A helical minibinder against a Halieaceae DUF3348 domain-containing protein

The starting design is an 85-residue minibinder whose two helices, joined by a loop, lie across a helical face of the target, a DUF3348 domain-containing protein from Halieaceae. All structures and binding effects described here are computed, not measured.

Target sequence: MRFLTDLSVSDTQVSHRQFTERLGQLIDFSDSINLSAAHARSLNAIDEDAESFREGITSEFLRARSTIVRAAMRSFVLGSGPTRIKWPRAETPPQDPNSATAAYLKFYQLQQADVDTKIRGLHLRTRQAIASLSPNLARICAIDAALNDALATHARRYLSAVPNLLMRRLEHLYTEFEETVQSGAEREVSWIETRERYRRESQGLLLAEIEARLLPSLGLIEALNEEIKDED

Starting design: MEEEEEEEEEKEIKRLLSYFQRFQRSWNEILEIVEDVIELFVDEEDEEEIEELREQSRPLKLVHIESTVQVIVEFIEEFDEEESE

The two are predicted to dock like this:
Amino acid sequence: MRFLTDLSVSDTQVSHRQFTERLGQLIDFSDSINLSAAHARSLNAIDEDAESFREGITSEFLRARSTIVRAAMRSFVLGSGPTRIKWPRAETPPQDPNSATAAYLKFYQLQQADVDTKIRGLHLRTRQAIASLSPNLARICAIDAALNDALATHARRYLSAVPNLLMRRLEHLYTEFEETVQSGAEREVSWIETRERYRRESQGLLLAEIEARLLPSLGLIEALNEEIKDED
Amino acid sequence: MEEEEEEEEEKEIKRLLSYFQRFQRSWNEILEIVEDVIELFVDEEDEEEIEELREQSRPLKLVHIESTVQVIVEFIEEFDEEESE
Repeated sequence: MRFLTDLSVSDTQVSHRQFTERLGQLIDFSDSINLSAAHARSLNAIDEDAESFREGITSEFLRARSTIVRAAMRSFVLGSGPTRIKWPRAETPPQDPNSATAAYLKFYQLQQADVDTKIRGLHLRTRQAIASLSPNLARICAIDAALNDALATHARRYLSAVPNLLMRRLEHLYTEFEETVQSGAEREVSWIETRERYRRESQGLLLAEIEARLLPSLGLIEALNEEIKDED
Repeated sequence: MEEEEEEEEEKEIKRLLSYFQRFQRSWNEILEIVEDVIELFVDEEDEEEIEELREQSRPLKLVHIESTVQVIVEFIEEFDEEESE
């Protein structure tokens, strides 16, 4: 069920002309910030070069996305090569829940902040590259910028709850670990298994965040590709 | 000439709708991430923490999605109805 399609339509009885005018006002406001509209008309006069340039934008986005995902996923794996943020090393099983959780909480917070920076940078570069290609794409990019300004900060605040929830998850897993050891399991083996379970859960959640937060940027790429298709 | 201008406006509106739907999907998937974390606690006894987290997400969903997106979606639906006769 669509979340917004269940709302009353009588409150928004706006004609197609009024909608176009309201959207045009938003786009015209953003066009004063986006100086590329005149340049986009010039690029349309050189179709062959513009088409190759547009294909380069898509390829660069896909390459940058892959780089973000691989860097984030490799940080969870010890010995996977140089990473700025590294999965905590477990030299000995921890003695209490607090010593078990602090390093992992910090790791996830740093990872989440790092991917946030990279995702926002890729989004901005993608928008800037696409906005210059046509007046229609400039308008879509202006709407994207307005929506991102309104909602992306709230999405980041919402997702910032995840590290604390994962900390509580690890505290629970630590309790299960201790019960397993009290039942006769070897402490070192049981802790390795507990860490690996937590790692898989944490890594999967960060991947899901990256994929979800890149969807608006992918939407800009899809808008570019739809315009190329319509020109055929 | 008038027919070509109307076709260009219709294409622009359809592209904006398609972009907006992708943005809406992004937001829905972000909400699902927190539910996925909550599901790690389903077999746990701490129902107060689960309910507290769900309440934290409700104002964000209602205020921003409805205030920015609702007006555009409802306007676009009226646009589609007028064109289909």

The first helix makes most of the contact. At its beginning, binder R15 forms salt bridges with target E227 and D230. Binder Y19 lies against target I140, G219 and L220 and hydrogen bonds to D144. Further along, binder I30, I33, V34 and V37 cover a largely nonpolar stretch around target Y158, L159 and V162. The second helix returns alongside, resting L60 on target H154 and Y158. Each candidate is made from the best design so far, the parent sequence, and compared with it.

The first candidate, K11->R + R25->E + V63->K + S67->L, is predicted to bind far better. Binder S67 had no stable contact, whereas leucine settles onto target A150 and L151, and R11 gains a salt bridge with target D230. Binder E25 and K63 only graze the target. A new hydrophobic foothold and an added charge pair are plausible reasons, but the pose shifts and no substitution is isolated. All four are carried forward.

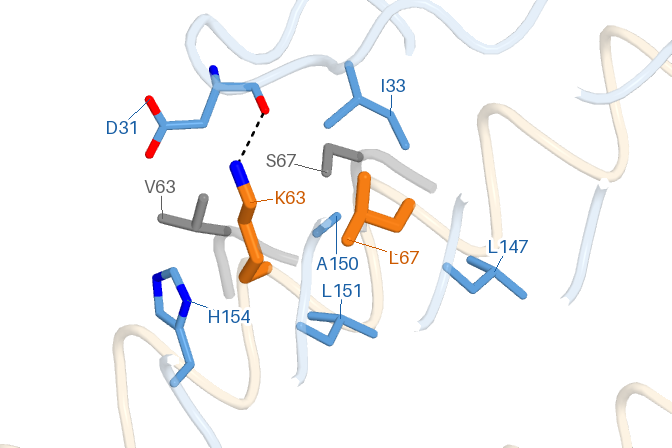
V63->K and S67->L near target L147, A150, L151 and H154, with the old binder overlaid on the new pose, old side chains gray, new ones orange and target residues blue. Only one of the repeated predictions is pictured each time, with dashes for its possible hydrogen bonds; the description keeps to bonds found in a majority of the models.

Per the model, F23->H + V71->Y probably enhances recognition of the target. Histidine keeps the phenylalanine's contacts with target L147 and P216 but gives up L151. Tyrosine covers target I143 and L147, as valine did, and extends to A146. The binder also moves, restoring a salt bridge from its E12 to target R139. Broader coverage by the tyrosine ring may explain the gain, though the two effects cannot be separated. Both join the parent sequence.

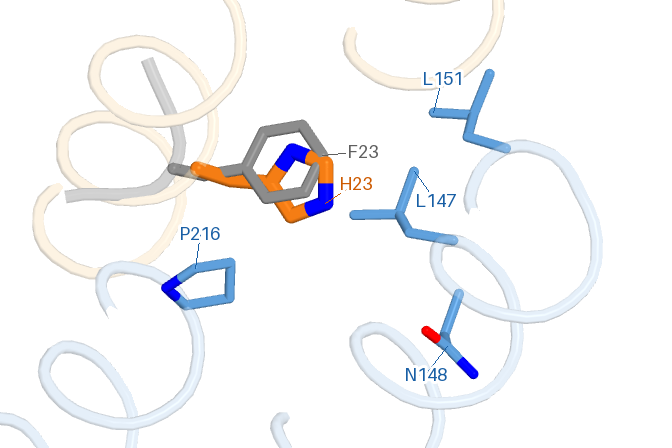
F23->H beside target L147, N148, L151 and P216.

Here S18->R + R22->Y raises predicted binding. Arginine at 18 reaches target E226 for a salt bridge, where serine made no lasting contact. At 22, tyrosine forfeits the salt bridge to target E222 but lies across L215, L218, G219 and E222. Glycine leaves an open patch on a helix that suits a flat ring, so the pair may improve packing while relocating a charge interaction. Both substitutions are kept.

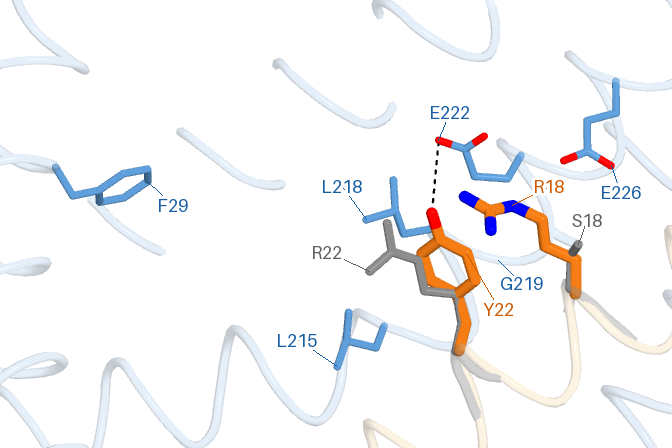
S18->R and R22->Y with target L215, L218, G219, E222 and E226.

For Y19->F + Y22->Q + L60->F + Y71->H, the computed verdict is far worse. Without its hydroxyl, binder residue 19 cannot hydrogen bond to target D144. Binder Q22 hydrogen bonds to target E222 but leaves L215 and L218. In the shifted pose, binder F60 loses steady contact, and H71 leaves the target's I143 patch for target H16 and F19. Any of these losses could matter, and the parent sequence stays.

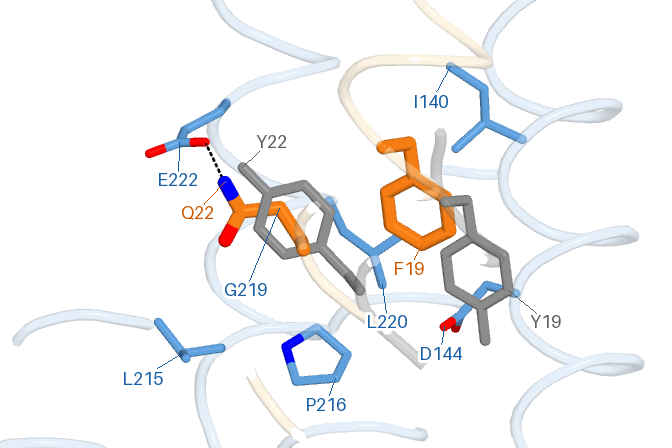
Y19->F and Y22->Q among target I140, D144, L215, G219 and E222.

Against the parent sequence, Y19->W + Y22->L + L53->F + I76->L likely loses heavily on modelled binding. Tryptophan occupies much the same site as binder Y19 but lacks its hydrogen bond to target D144, and leucine at 22 no longer reaches target L215 or L218. Binder F53 still touches target A161 and L165, while position 76 remains out of contact. The pose moves and binder F20 loses its packing, suggesting that extra bulk is a poor replacement for the tyrosines' fit.

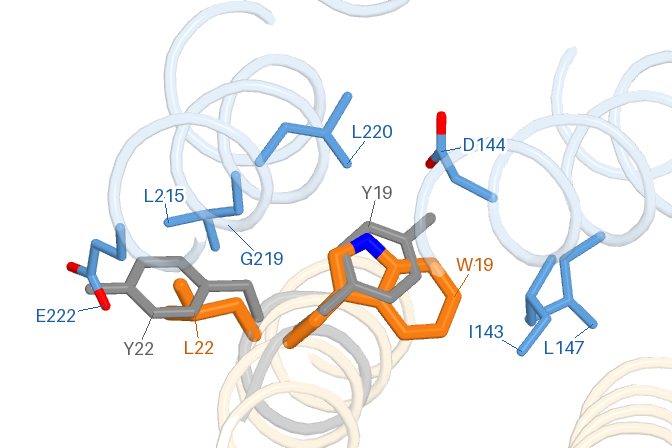
Y19->W and Y22->L near target I143, D144, L147, G219 and E222, with the old binder overlaid on the new pose.

The R15->I + W27->F + V34->I + F41->I candidate is expected to bind worse. Isoleucine at 15 finds nonpolar contact with target I140 and A223 but cannot form the salt bridges to E227 and D230. The other substitutions each shrink the footprint: position 27 loses target A155, 34 loses target L159, and 41 loses target R168 and R169. Lost charge pairing and thinner packing may both contribute, and none is retained.

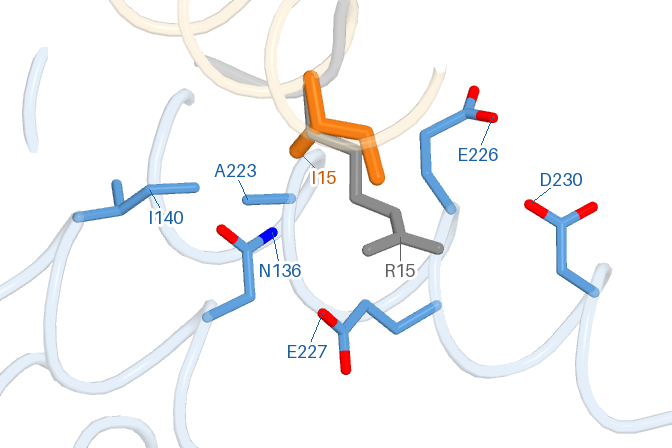
R15->I with target I140, A223, E226, E227 and D230.

According to the model, L16->A + I38->V + E47->Y + Y71->I probably impairs recognition severely. Binder L16 rested on target I143, which alanine only brushes. Valine at 38 loses a marginal contact with target L165, and position 47 stays off the interface. Binder I71 touches the same target residues as the tyrosine, but the pose changes, drawing binder Y19 off target L147 and binder W27 off target L151. The local contacts do not readily explain so large a drop.

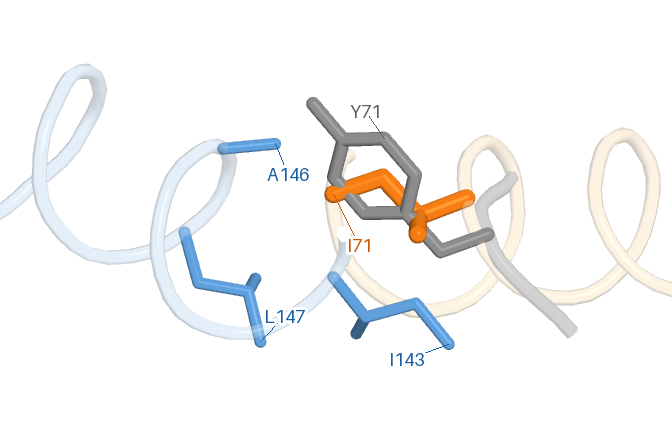
Y71->I against target I143, A146 and L147.

Here R15->I + Q56->E lowers predicted binding. Glutamate at 56 sits on target Y158 as glutamine did, although the backbone hydrogen bond from binder L53 to that tyrosine disappears. Isoleucine at 15 again exchanges salt bridges for packing, now with target I140, A223, E226 and E227. This acidic end of the site seems to prefer a positive partner.

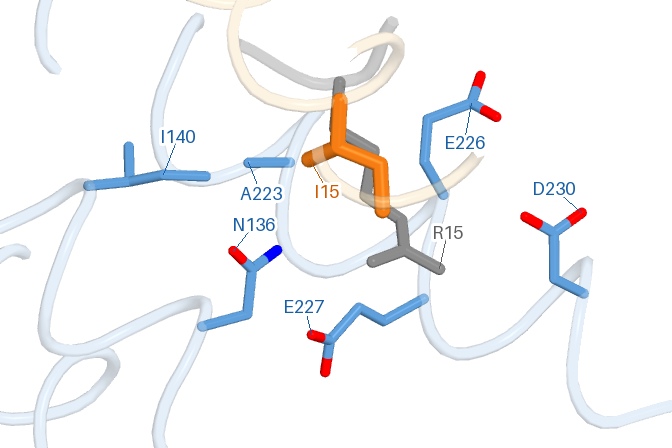
R15->I near target N136, I140, A223, E227 and D230.

For R18->Y + Y19->G + F20->Y + E29->Y, the prediction is far worse. The binder cannot be placed reliably, so its new contacts are unknown. In the parent sequence, binder R18 pairs with target E226, binder E29 pairs with target R22, and binder F20 covers target I143 and L147. Glycine removes the entire side chain of binder Y19 and tends to destabilize helices, so charge pairing, packing and folding could all suffer.

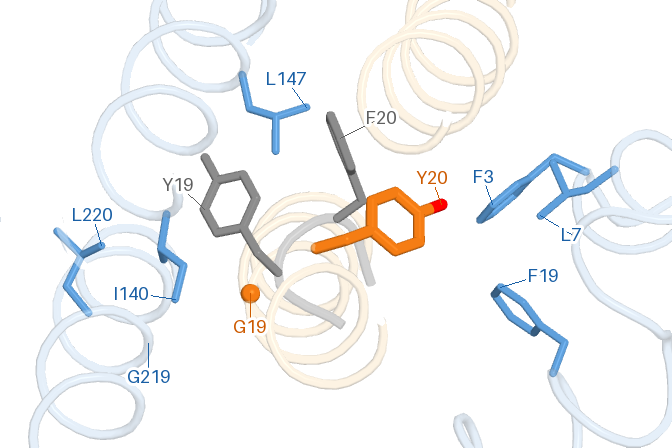
Y19->G and F20->Y with target I140, L147, G219 and L220.

Compared with the parent sequence, V37->W + E44->Q + K61->Y + Y71->N is predicted to lose by a wide margin. Binder V37 fitted among target V162, L165 and L205; tryptophan keeps L205 but otherwise lies on R169 and E201, as though too large for the valine's space. Asparagine at 71 holds only target I143, abandoning A146 and L147. Position 44 remains free, and a new contact between binder Y61 and target H16 evidently does not compensate in the altered pose.

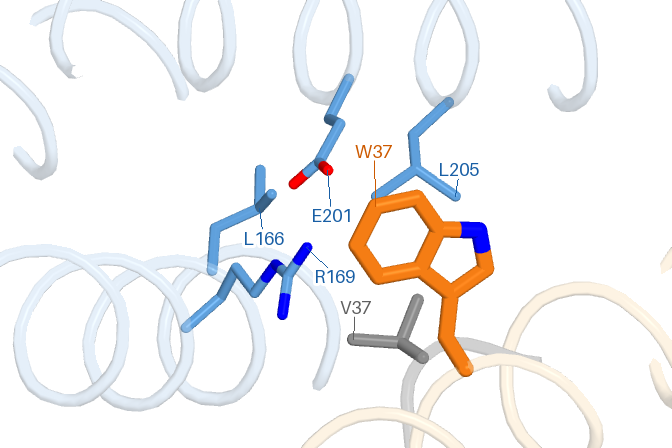
V37->W beside target L166, R169, E201 and L205, with the old binder overlaid on the new pose.

With R15->I + E83->A, the design is expected to bind worse. Binder position 83 has no stable target contact before or after, while isoleucine at 15 once more forfeits the salt bridges to target E227 and D230. R15->I has now accompanied a decline alongside three different sets of substitutions, which makes the missing arginine the likeliest common cause.

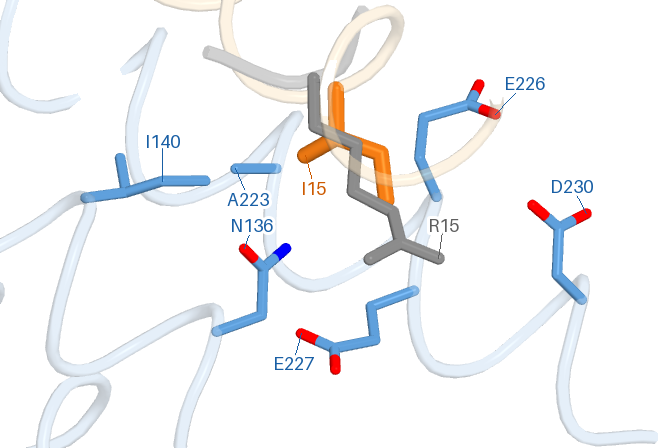
R15->I alongside target I140, E226, E227 and D230.

Per the model, I72->L + F75->Y probably leaves recognition about as it was. Binder position 72 stays out of contact. Tyrosine at 75 preserves the packing on target R139 and adds contact with I143, a hydrogen bond to N136 and a backbone hydrogen bond with R139. These bring no clear benefit, perhaps because the new hydrogen bonds merely replace ones to water. The parent sequence is unchanged.

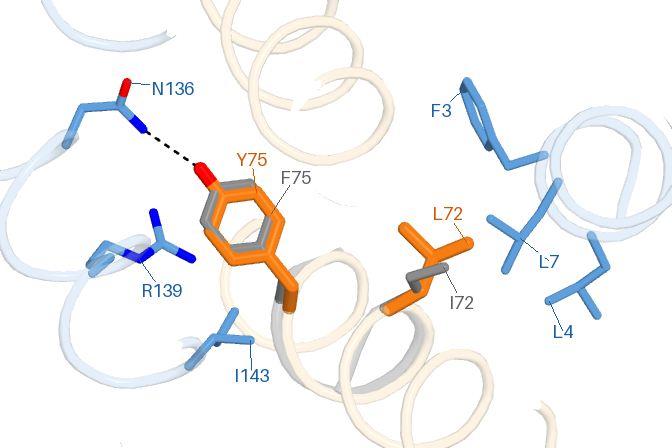
I72->L and F75->Y with target F3, L7, N136, R139 and I143.

Here E32->K + T68->I sharply lowers computed binding. Neither new side chain has a steady target contact, so direct contacts explain little. Binder E32 lay at the edge of target R22, and reversing its charge may be unfavorable there. The whole binder shifts, losing the packing of its R11, R15 and Y19 on target D230, E227 and L147, respectively.

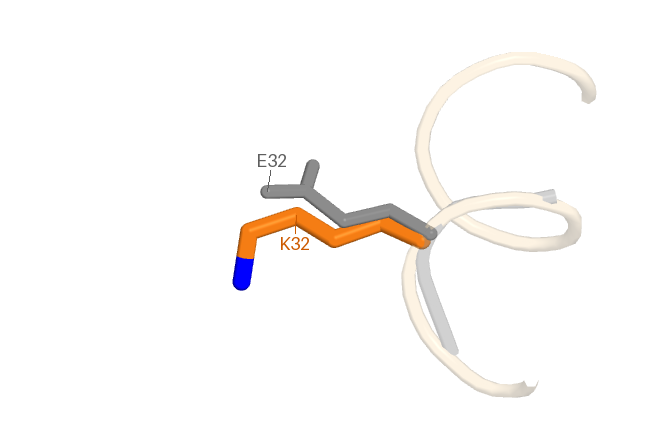
E32->K with the old binder overlaid on the new pose and no target residue near enough to draw.

For F20->L + L31->V, the modelled result is worse. Binder F20 lay on target I143 and L147, and binder L31 on target Y158; their smaller replacements only skim those residues. Both positions remain hydrophobic, which suggests that a side chain here also needs enough reach to meet the target.

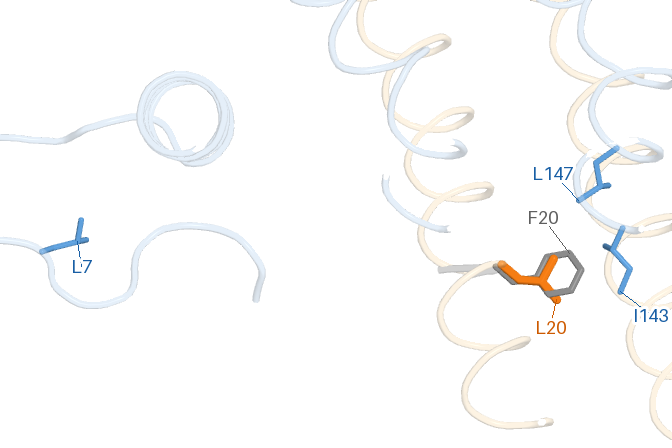
F20->L near target L7, I143 and L147.

Against the parent sequence, Y19->A + F41->E likely falls far behind in predicted binding. Alanine gives up the tyrosine's broad packing and its hydrogen bond to target D144, scarcely reaching I140. In the binder's loop, glutamate loses the ring's hold on target L165 and R168 and forms no salt bridge with nearby R169. Binder H23 picks up a hydrogen bond to target D144 as the pose moves, apparently too little to offset the missing rings.

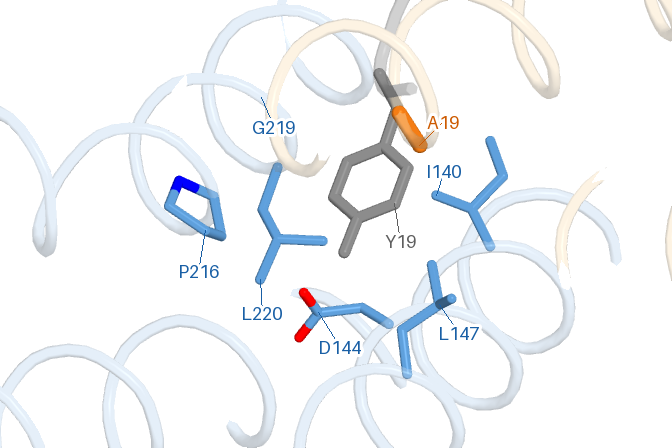
Y19->A among target I140, D144, L147, P216, G219 and L220.

The E44->N + F75->L candidate is predicted to bind worse. Binder position 44 remains unengaged, and leucine at 75 still touches target R139. Elsewhere, binder E12 loses its salt bridge to that arginine, and binder L53 loses contacts with target Y158 and A161. Since tyrosine was tolerated at 75, a ring may support the target's arginine better than leucine does, though the contacts do not establish this.

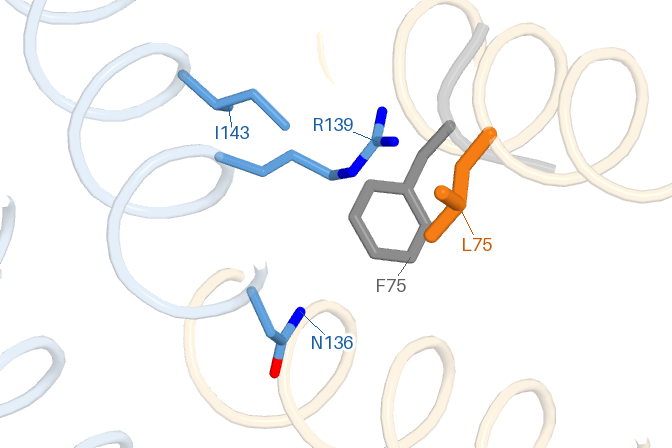
F75->L beside target N136, R139 and I143.

In the model, E35->I + S57->D probably impairs recognition greatly. Isoleucine at 35 brushes target L4, where glutamate had no steady contact. Binder S57 only grazed target Y158, whereas aspartate hydrogen bonds to it and touches V9. These gains come with a shifted pose in which binder R15 loses its salt bridge to target E227 and binder R11 leaves target D230, and that displacement may outweigh them.

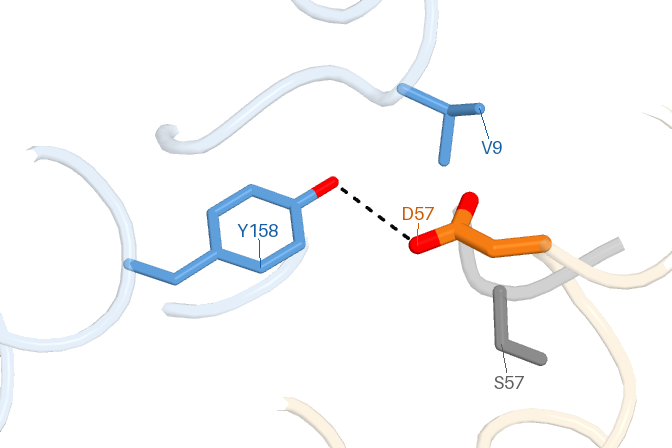
S57->D with target V9 and Y158, the old binder overlaid on the new pose.

The best design overall is therefore the third candidate, which carries K11->R + S18->R + R22->Y + F23->H + R25->E + V63->K + S67->L + V71->Y. It is predicted to bind far better than the starting design, and its interface is modelled with confidence.

Final design: MEEEEEEEEEREIKRLLRYFQYHQESWNEILEIVEDVIELFVDEEDEEEIEELREQSRPLKLKHIELTVQYIVEFIEEFDEEESE

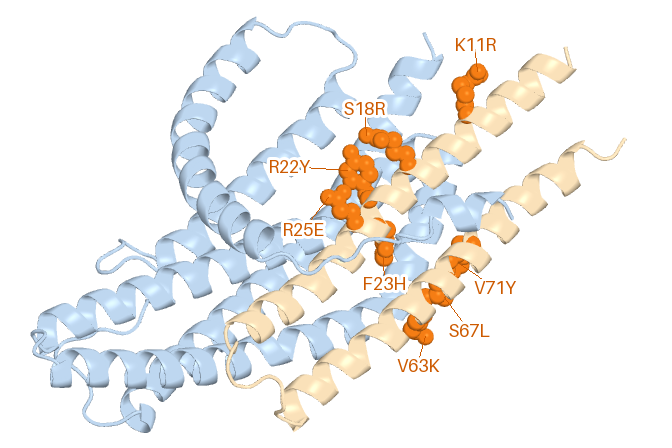
The whole final complex, with the target pale blue, the binder pale orange and side chains that differ from the start as orange spheres.

Because substitutions always came in groups, the preferences of individual positions remain inferences. The predictions favor arginines at binder positions 11, 15 and 18, facing target E226, E227 and D230, with the strongest evidence at 15. At the center they favor tyrosine at 19, combining nonpolar packing with a hydrogen bond to target D144, and another tyrosine at 22 over target L215 to E222. The patch from target I143 to L151 appears best served by substantial hydrophobic side chains, namely binder L16, F20, W27, L67 and Y71, with histidine accommodated at 23. Toward the loop, the favored pattern is aliphatic residues at 31 and 34, a compact valine at 37 and phenylalanine at 41, while position 75 on the second helix accepts phenylalanine or tyrosine.

The predictions argue against replacing binder Y19, neutralizing R15, trimming the hydrophobic side chains or crowding position 37. They also suggest caution over charge changes at peripheral binder positions such as 32 and 57, which accompanied shifts that disturbed established contacts elsewhere.